A nanobody against a winged helix-turn-helix domain

The surface covered by this nanobody is a largely helical patch on a winged helix-turn-helix domain-containing protein from Betaproteobacteria. It mixes small and nonpolar side chains with polar and charged ones. All structures and binding effects described here are computed predictions, not measurements.

Target sequence: MNRDAQLAAIMKAIPGNESVAQRARLVTALQKLGPITTLEARRHLDVLMPAARIHELRHGQGMNILTHRLLRETEAGNLHSVGVYALHPGKWRGA

Starting nanobody: DVQLVESGGGLVQPGGSLRLSCAASESIASILLLAWYRQGPGEQRELVAVIFKNGITDYADSVKGRFTISRDNAKNMVYLLMSNLRPEDTAVYYCNRQGGAPWGQGTQVTVSS

This is the structural model for those sequences.
Amino acid sequence: MNRDAQLAAIMKAIPGNESVAQRARLVTALQKLGPITTLEARRHLDVLMPAARIHELRHGQGMNILTHRLLRETEAGNLHSVGVYALHPGKWRGA
Amino acid sequence: DVQLVESGGGLVQPGGSLRLSCAASESIASILLLAWYRQGPGEQRELVAVIFKNGITDYADSVKGRFTISRDNAKNMVYLLMSNLRPEDTAVYYCNRQGGAPWGQGTQVTVSS
């Protein structure tokens, strides 16, 4: 099963616009699929403001989610920095 | 597919408490997310509480501080302890998992004076 199909299954299983539903979709995706891009969160998990939901997960639930930047070549051949969220062991200790 | 069967609903006065149970047909130890949903009359089903495999919980704003979700992997049970119940908590309550198991019949909770 490809990655897009796995993301769609998460959306179907955990529908809704409430912040609790968006956080549940993000955590499920992070645990099941590993690192998730900000674009994937918006497009496939219907998380309109991923940074806000990640802030809540860090500070409300103590989840150790790190933000990484990856370079990605666009179709035009330019390099872009893409935000990626990854769940790590332990509790969030950042401010 | 795991089957999930809800129980423990009933009629309760405002301010009262209930504990809902969800019995799984097979081990829940590997299930990444277990959740309680509810559906009021004429409403869409909404997420109420979640518990992840790592024990982290999350709640809808409308129930935060009043409801507690828990899991007992040894007994293959998920619980929802509901306190300080209000008339707007009246609904059929369902449990489910991250992959979308078939919905059970649910358990009715009615909060009425």

Residues are numbered sequentially along each chain, not by an antibody scheme. All mutations are in the binder, and each trial is compared with the baseline, the best design so far. At the start, the binder's Leu32 and Leu33 in CDR1, framework Leu47, Phe52, Ile56 and Asp58 in CDR2, and Gln98 in CDR3 make the main contacts.

The first trial, L32I+L33I+V50T, is predicted to be strongly deleterious. In the baseline, Leu32 rests against the target's Gln31 and Lys32, Leu33 against its Ala24, and Val50 of CDR2 grazes that same alanine. The variant cannot be placed reliably on the target. Altered branching or the new hydroxyl may spoil the fit, but no single mutation can be blamed.

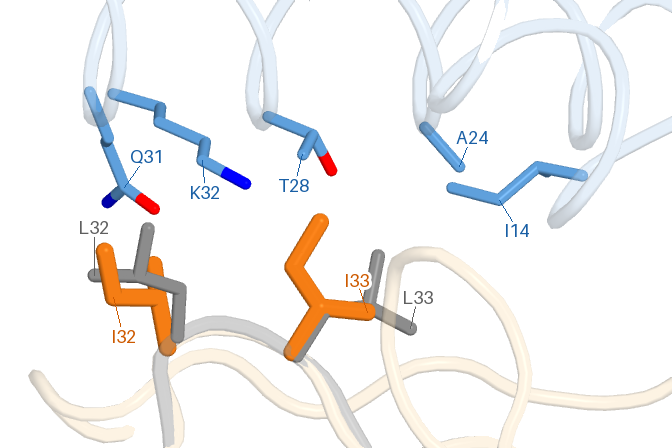
L32I and L33I overlaid on the earlier pose near target Ala24, Gln31 and Lys32, with old side chains gray, new ones orange and target residues blue. In every panel, a dashed line is a polar contact in that particular model; the description keeps to bonds found in a majority of the models.

With G100D in CDR3, predicted binding is reduced. Aspartate, like glycine, only brushes the target's Ala13, so its charge finds no partner. Elsewhere, binder Asp58 loses its hydrogen bond to target Gln61, and binder Gln98 leaves target Thr28.

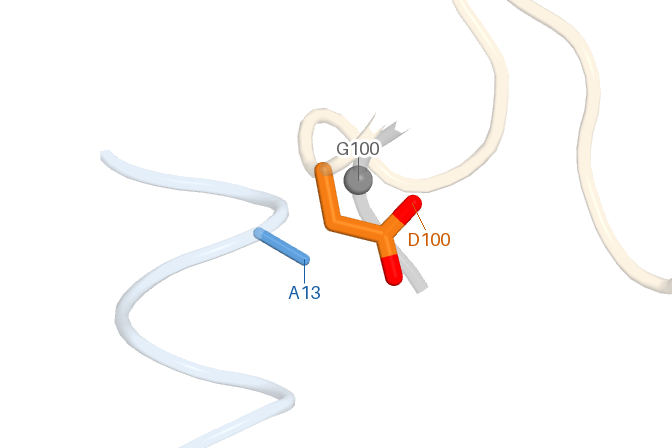
G100D beside target Ala13.

D58S ranks far lower. Aspartate here forms a salt bridge with the target's Arg23, hydrogen-bonds to Gln61 and lies against Val20. No dependable pose emerges with serine, which plausibly offers neither the charge nor the nonpolar bulk to hold this spot.

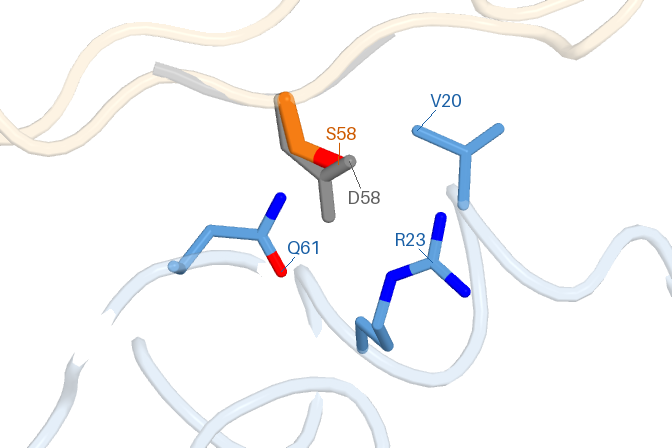
D58S overlaid on the earlier pose, with target Val20, Arg23 and Gln61.

The combination F52V+T57Q+G100I gives weaker predicted binding. The nanobody adopts a different pose, in which position 52 exchanges the target's Val27 for His68 and Leu70. Position 57 in CDR2 loses its faint touch on target Gln61, and Ile100 merely skims target Gln31. Removing the aromatic ring may release the original pose, though this trial does not isolate it.

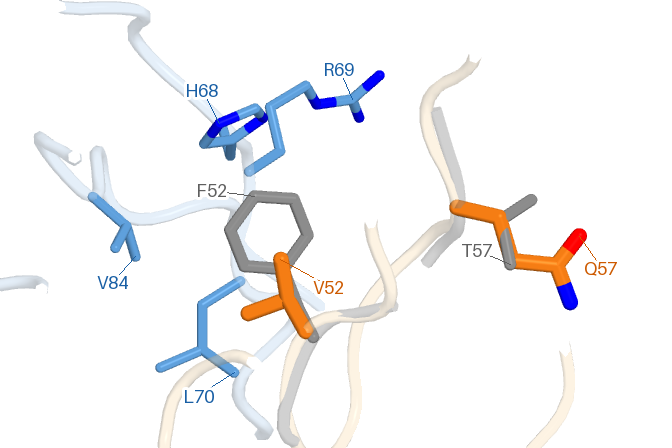
F52V and T57Q near target His68, Arg69 and Leu70, with the old binder overlaid on the new pose.

Q98A is predicted to be neutral, and the baseline is kept. Glutamine leans on the target's Thr28, whereas alanine only grazes Ala13 and Ile14. Binder Leu33 also parts from target Ala24. Neither lost contact appears essential.

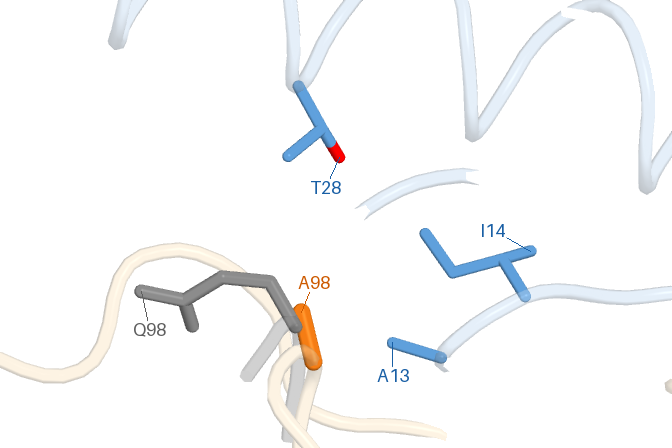
Q98A with target Ala13, Ile14 and Thr28.

For L33Y+Y59R+G99T, predicted binding is reduced. Tyr33 contacts the target's Ile14 instead of Ala24, while Arg59 in CDR2 and Thr99 in CDR3 remain marginal. Binder Gln98 loses target Thr28, and binder Lys64 is no longer near the like charge of target Arg23. That relief evidently does not compensate, and the cost cannot be assigned to one mutation.

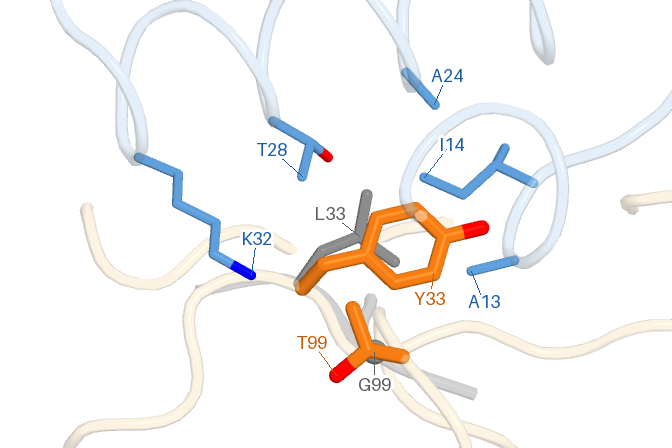
L33Y and G99T among target Ala13, Ile14, Ala24, Thr28 and Lys32.

L32F+D58L+G100D is predicted to be beneficial and becomes the baseline. Phe32 keeps the target's Gln31 and Lys32 and extends to Thr28. Leu58 gives up the aspartate's polar bonds and nestles against target Arg23, Ala24 and Gln61, whose side chains all offer nonpolar carbon. Arg23 finds other binder partners: a salt bridge from framework Asp61 and a hydrogen bond from the Tyr59 backbone. Binder Asn54 gains a hydrogen bond to target Gln31, and the repulsion from binder Lys64 disappears, as do the contacts of Leu33 with Ala24 and Gln98 with Thr28.

Asp100 has no lasting contact and was unfavorable alone, so the gain probably comes from position 32, position 58 or both. A salt bridge, it seems, can be traded for packing when a neighbor takes over the charge.

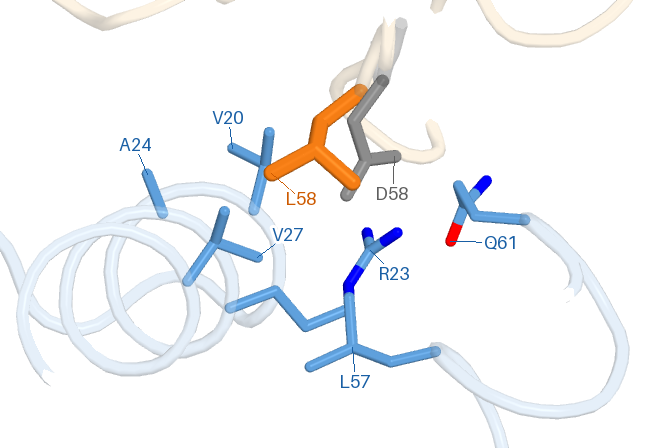
D58L with target Val20, Arg23, Ala24 and Gln61.

F32M ranks lower than this new baseline. Methionine retains the target's Lys32 but loses Thr28 and Gln31, and the salt bridge between binder Asp61 and target Arg23 also goes. A broad, rigid ring appears to cover this stretch of helix better than a flexible chain.

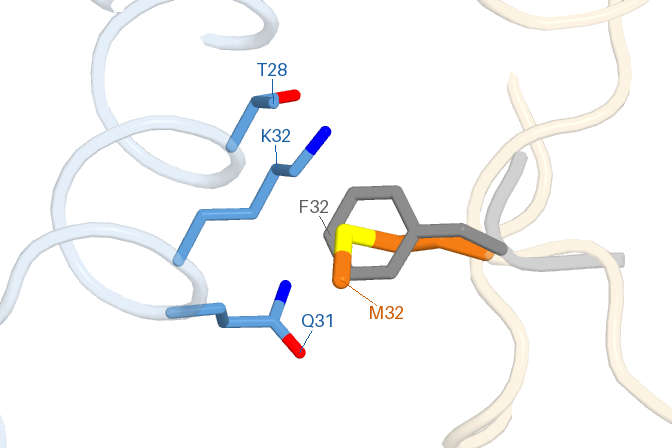
F32M against target Thr28, Gln31 and Lys32.

With F52Y, predicted binding is much weaker. Phenylalanine lies over the target's Ala24 and Val27. Tyrosine keeps Val27 and hydrogen-bonds to Thr28 and the Ala24 backbone, while binder Leu58, Ala60 and Asp61 gain contacts with target Val27, Val20 and Ser19, respectively. These additions do not explain the result. Burying the hydroxyl may cost more in lost hydration than its bonds repay.

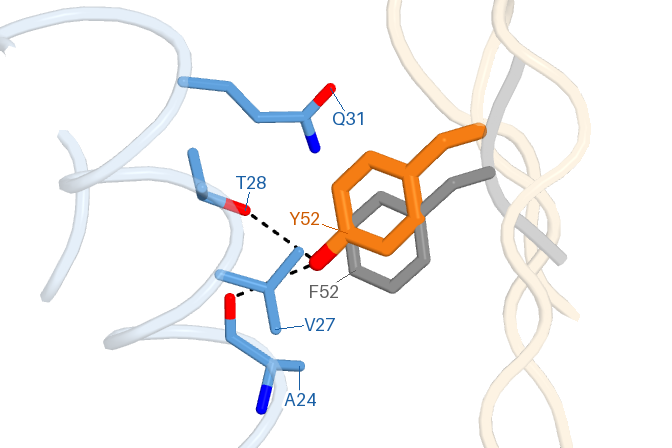
F52Y with target Ala24, Val27 and Thr28.

F52L+I56L+Y59M is predicted to be strongly deleterious. Leu52 holds the target's Val27 but not Ala24. Leu56 still meets target Gln61 and Met63, and Met59 preserves the backbone hydrogen bond to Arg23. Binder Leu33 gains target Ile14, while binder Asn54 loses its bond to Gln31.

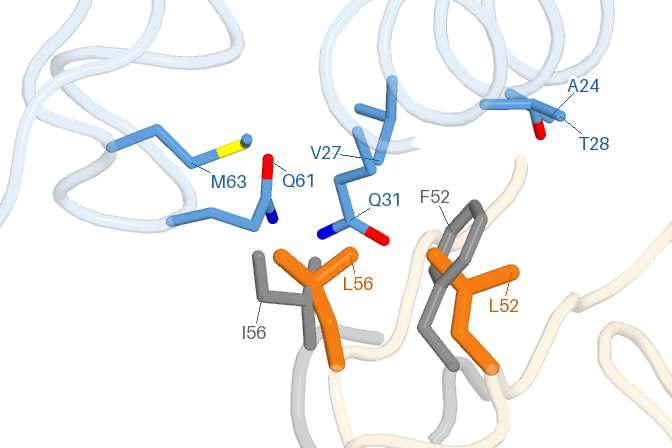
F52L and I56L near target Ala24, Val27, Gln61 and Met63.

F52L alone also ranks far lower. Again the target's Val27 is kept and Ala24 is lost, so this mutation could by itself account for the preceding result. Taken with the tyrosine variant, it suggests that the site needs both the size of a ring and a wholly nonpolar edge.

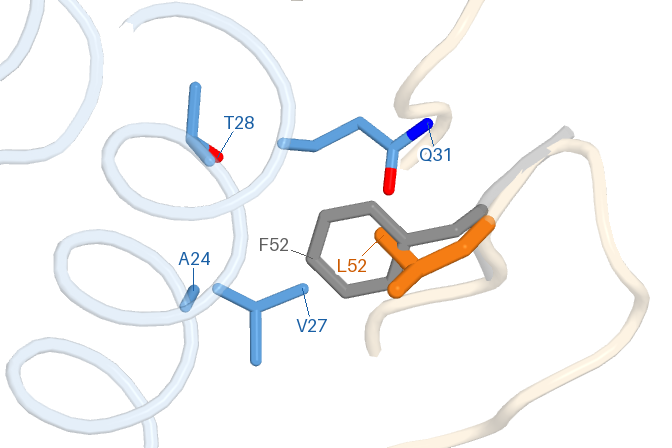
F52L beside target Ala24 and Val27.

Under F32V+T57I+L58E, predicted binding is greatly reduced. The variant has no reliable pose, so its contacts cannot be read. It removes both the ring that covers the target's Thr28, Gln31 and Lys32 and the leucine beside Arg23, whereas Thr57 was hardly engaged. Offering the arginine an acidic partner does not rescue this combination.

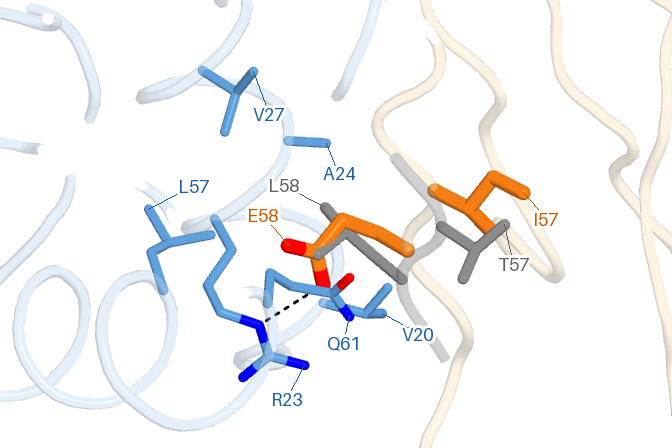
L58E and T57I overlaid on the earlier pose, near target Arg23, Ala24 and Gln61.

N54S in CDR2 improves predicted binding and is carried forward. Serine hydrogen-bonds to the target's Gln31 just as asparagine does, so the contacts leave the gain unexplained. The shorter side chain may make the bond with less strain or less loss of freedom.

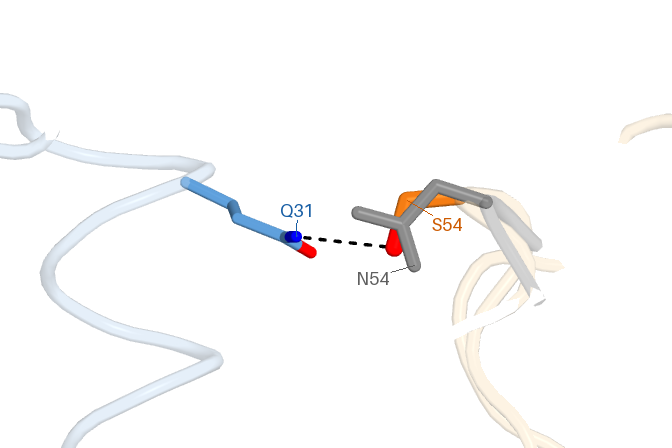
N54S beside target Gln31.

I56L is predicted to be deleterious. Leucine keeps the target's Gln61 and Met63 and even adds Val27, so no missing contact is responsible. Isoleucine's branch close to the backbone may suit the local shape better.

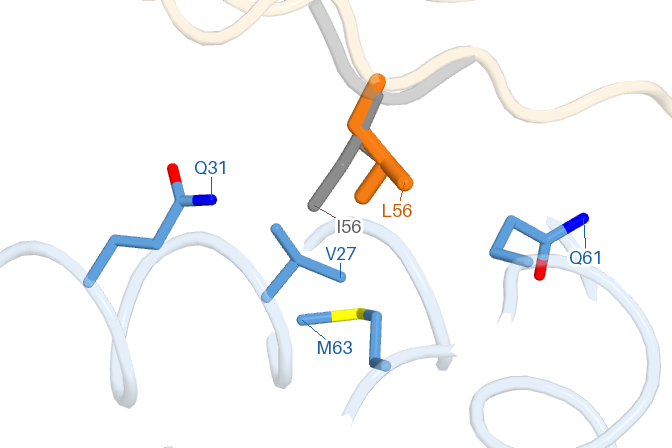
I56L with target Val27, Gln61 and Met63.

For I56E, predicted binding is far weaker. The pose changes, and glutamate abandons the target's Gln61 and Met63 for Val20 and a salt bridge with Arg23. A charge probably fits poorly beside the methionine, and the new ion pair does not make up for the lost arrangement.

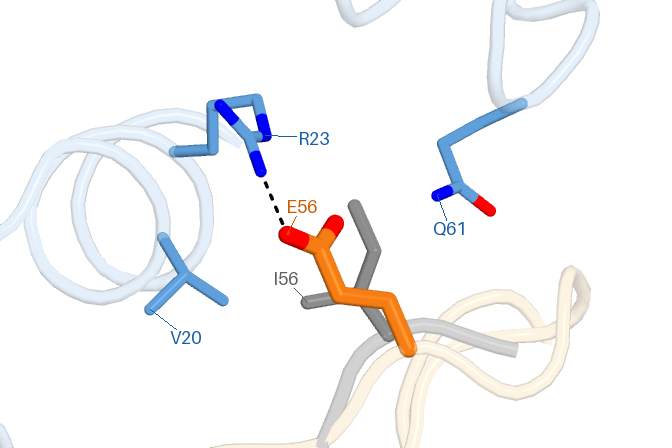
I56E near target Val20, Arg23 and Gln61, with the old binder overlaid on the new pose.

Q98G leaves predicted binding essentially unchanged and is not adopted. A slight touch on the target's Lys32 gives way to one on Ala13, and binder Asp100 gains a salt bridge with target Lys12, to no net benefit. As with alanine earlier, the glutamine side chain seems dispensable.

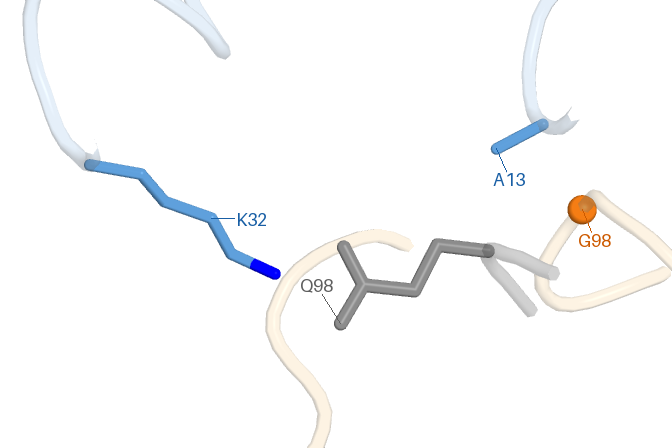
Q98G with target Ala13 and Lys32.

G99A gives stronger predicted binding and joins the baseline. Where glycine only skims the target's Ala13, alanine forms a main-chain hydrogen bond with it and sits against Pro15. Binder Gln98 now meets target Ala13, and binder Asp100 meets Lys12. The methyl group may steady CDR3 against this edge of the site. The bulkier threonine made no such contacts, although it came with other mutations in an earlier design.

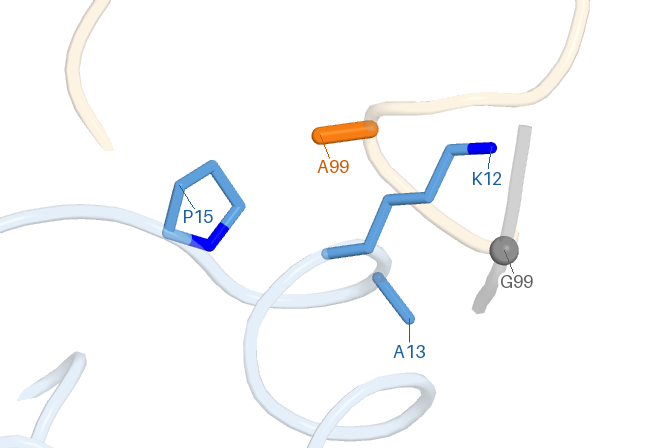
G99A near target Lys12, Ala13 and Pro15, with the old binder overlaid on the new pose.

Y59H is predicted to be neutral, so tyrosine stays. The hydrogen bond to the target's Arg23 survives, as expected for one made by the binder's backbone. A new contact between binder Ala60 and target Val20 brings no evident advantage.

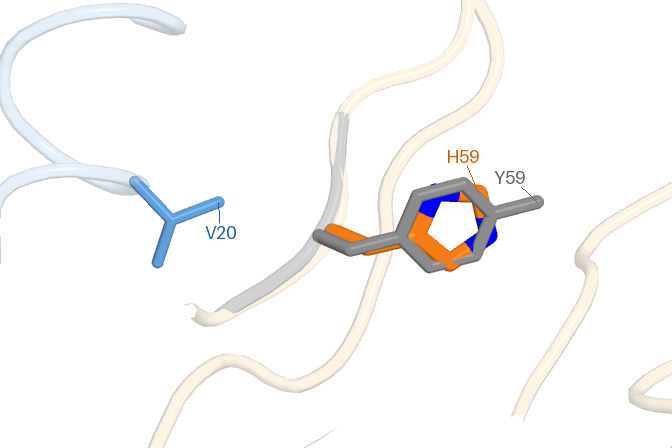
Y59H near target Val20.

The best design overall carries L32F+N54S+D58L+G99A+G100D. It ranks far higher than the starting nanobody, and its interface is modelled with confidence.

Final nanobody: DVQLVESGGGLVQPGGSLRLSCAASESIASIFLLAWYRQGPGEQRELVAVIFKSGITLYADSVKGRFTISRDNAKNMVYLLMSNLRPEDTAVYYCNRQADAPWGQGTQVTVSS

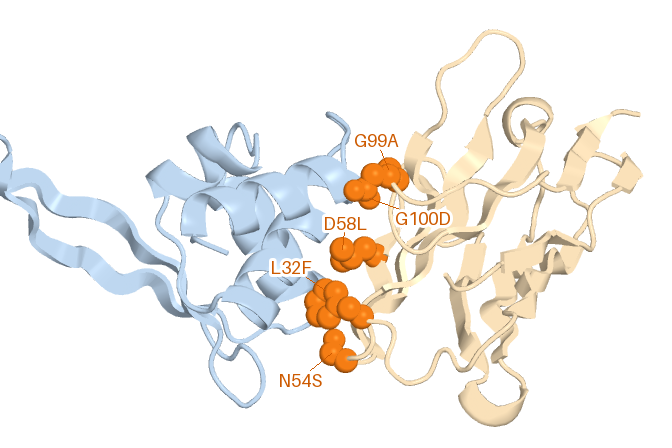
The final complex, with the target pale blue, the binder pale orange and side chains that differ from the start as orange spheres.

For this target, the predictions favor closely fitted nonpolar side chains across the helical face. Phenylalanine at binder position 52 covers the target's Ala24 and Val27, and another at 32 spans Thr28, Gln31 and Lys32. Isoleucine at 56 suits target Gln61 and Met63, and leucine at 58 lies against Arg23, Ala24 and Gln61. The binder's Leu47 and Leu33 add packing with target Val20 and Ala21 and with Ile14, respectively.

Around this core, the favored polar contacts run from a serine at binder position 54 to target Gln31, and from binder Asp61 and the backbone at 59 to target Arg23. Alanine at 99 brings CDR3 against the target's Ala13 and Pro15. Positions 59 and 98 tolerate the single substitutions tried, and Asp100 has no demonstrated benefit of its own. The binder's Glu46 remains near the like charge of target Glu18, a pairing left untested.

The predictions argue against shrinking either phenylalanine, adding a hydroxyl to the ring at 52, reshaping or charging position 56, and putting serine at 58. They also caution against valuing a mutation for a new hydrogen bond or salt bridge alone, since on this surface such bonds repeatedly appear in variants that rank no higher.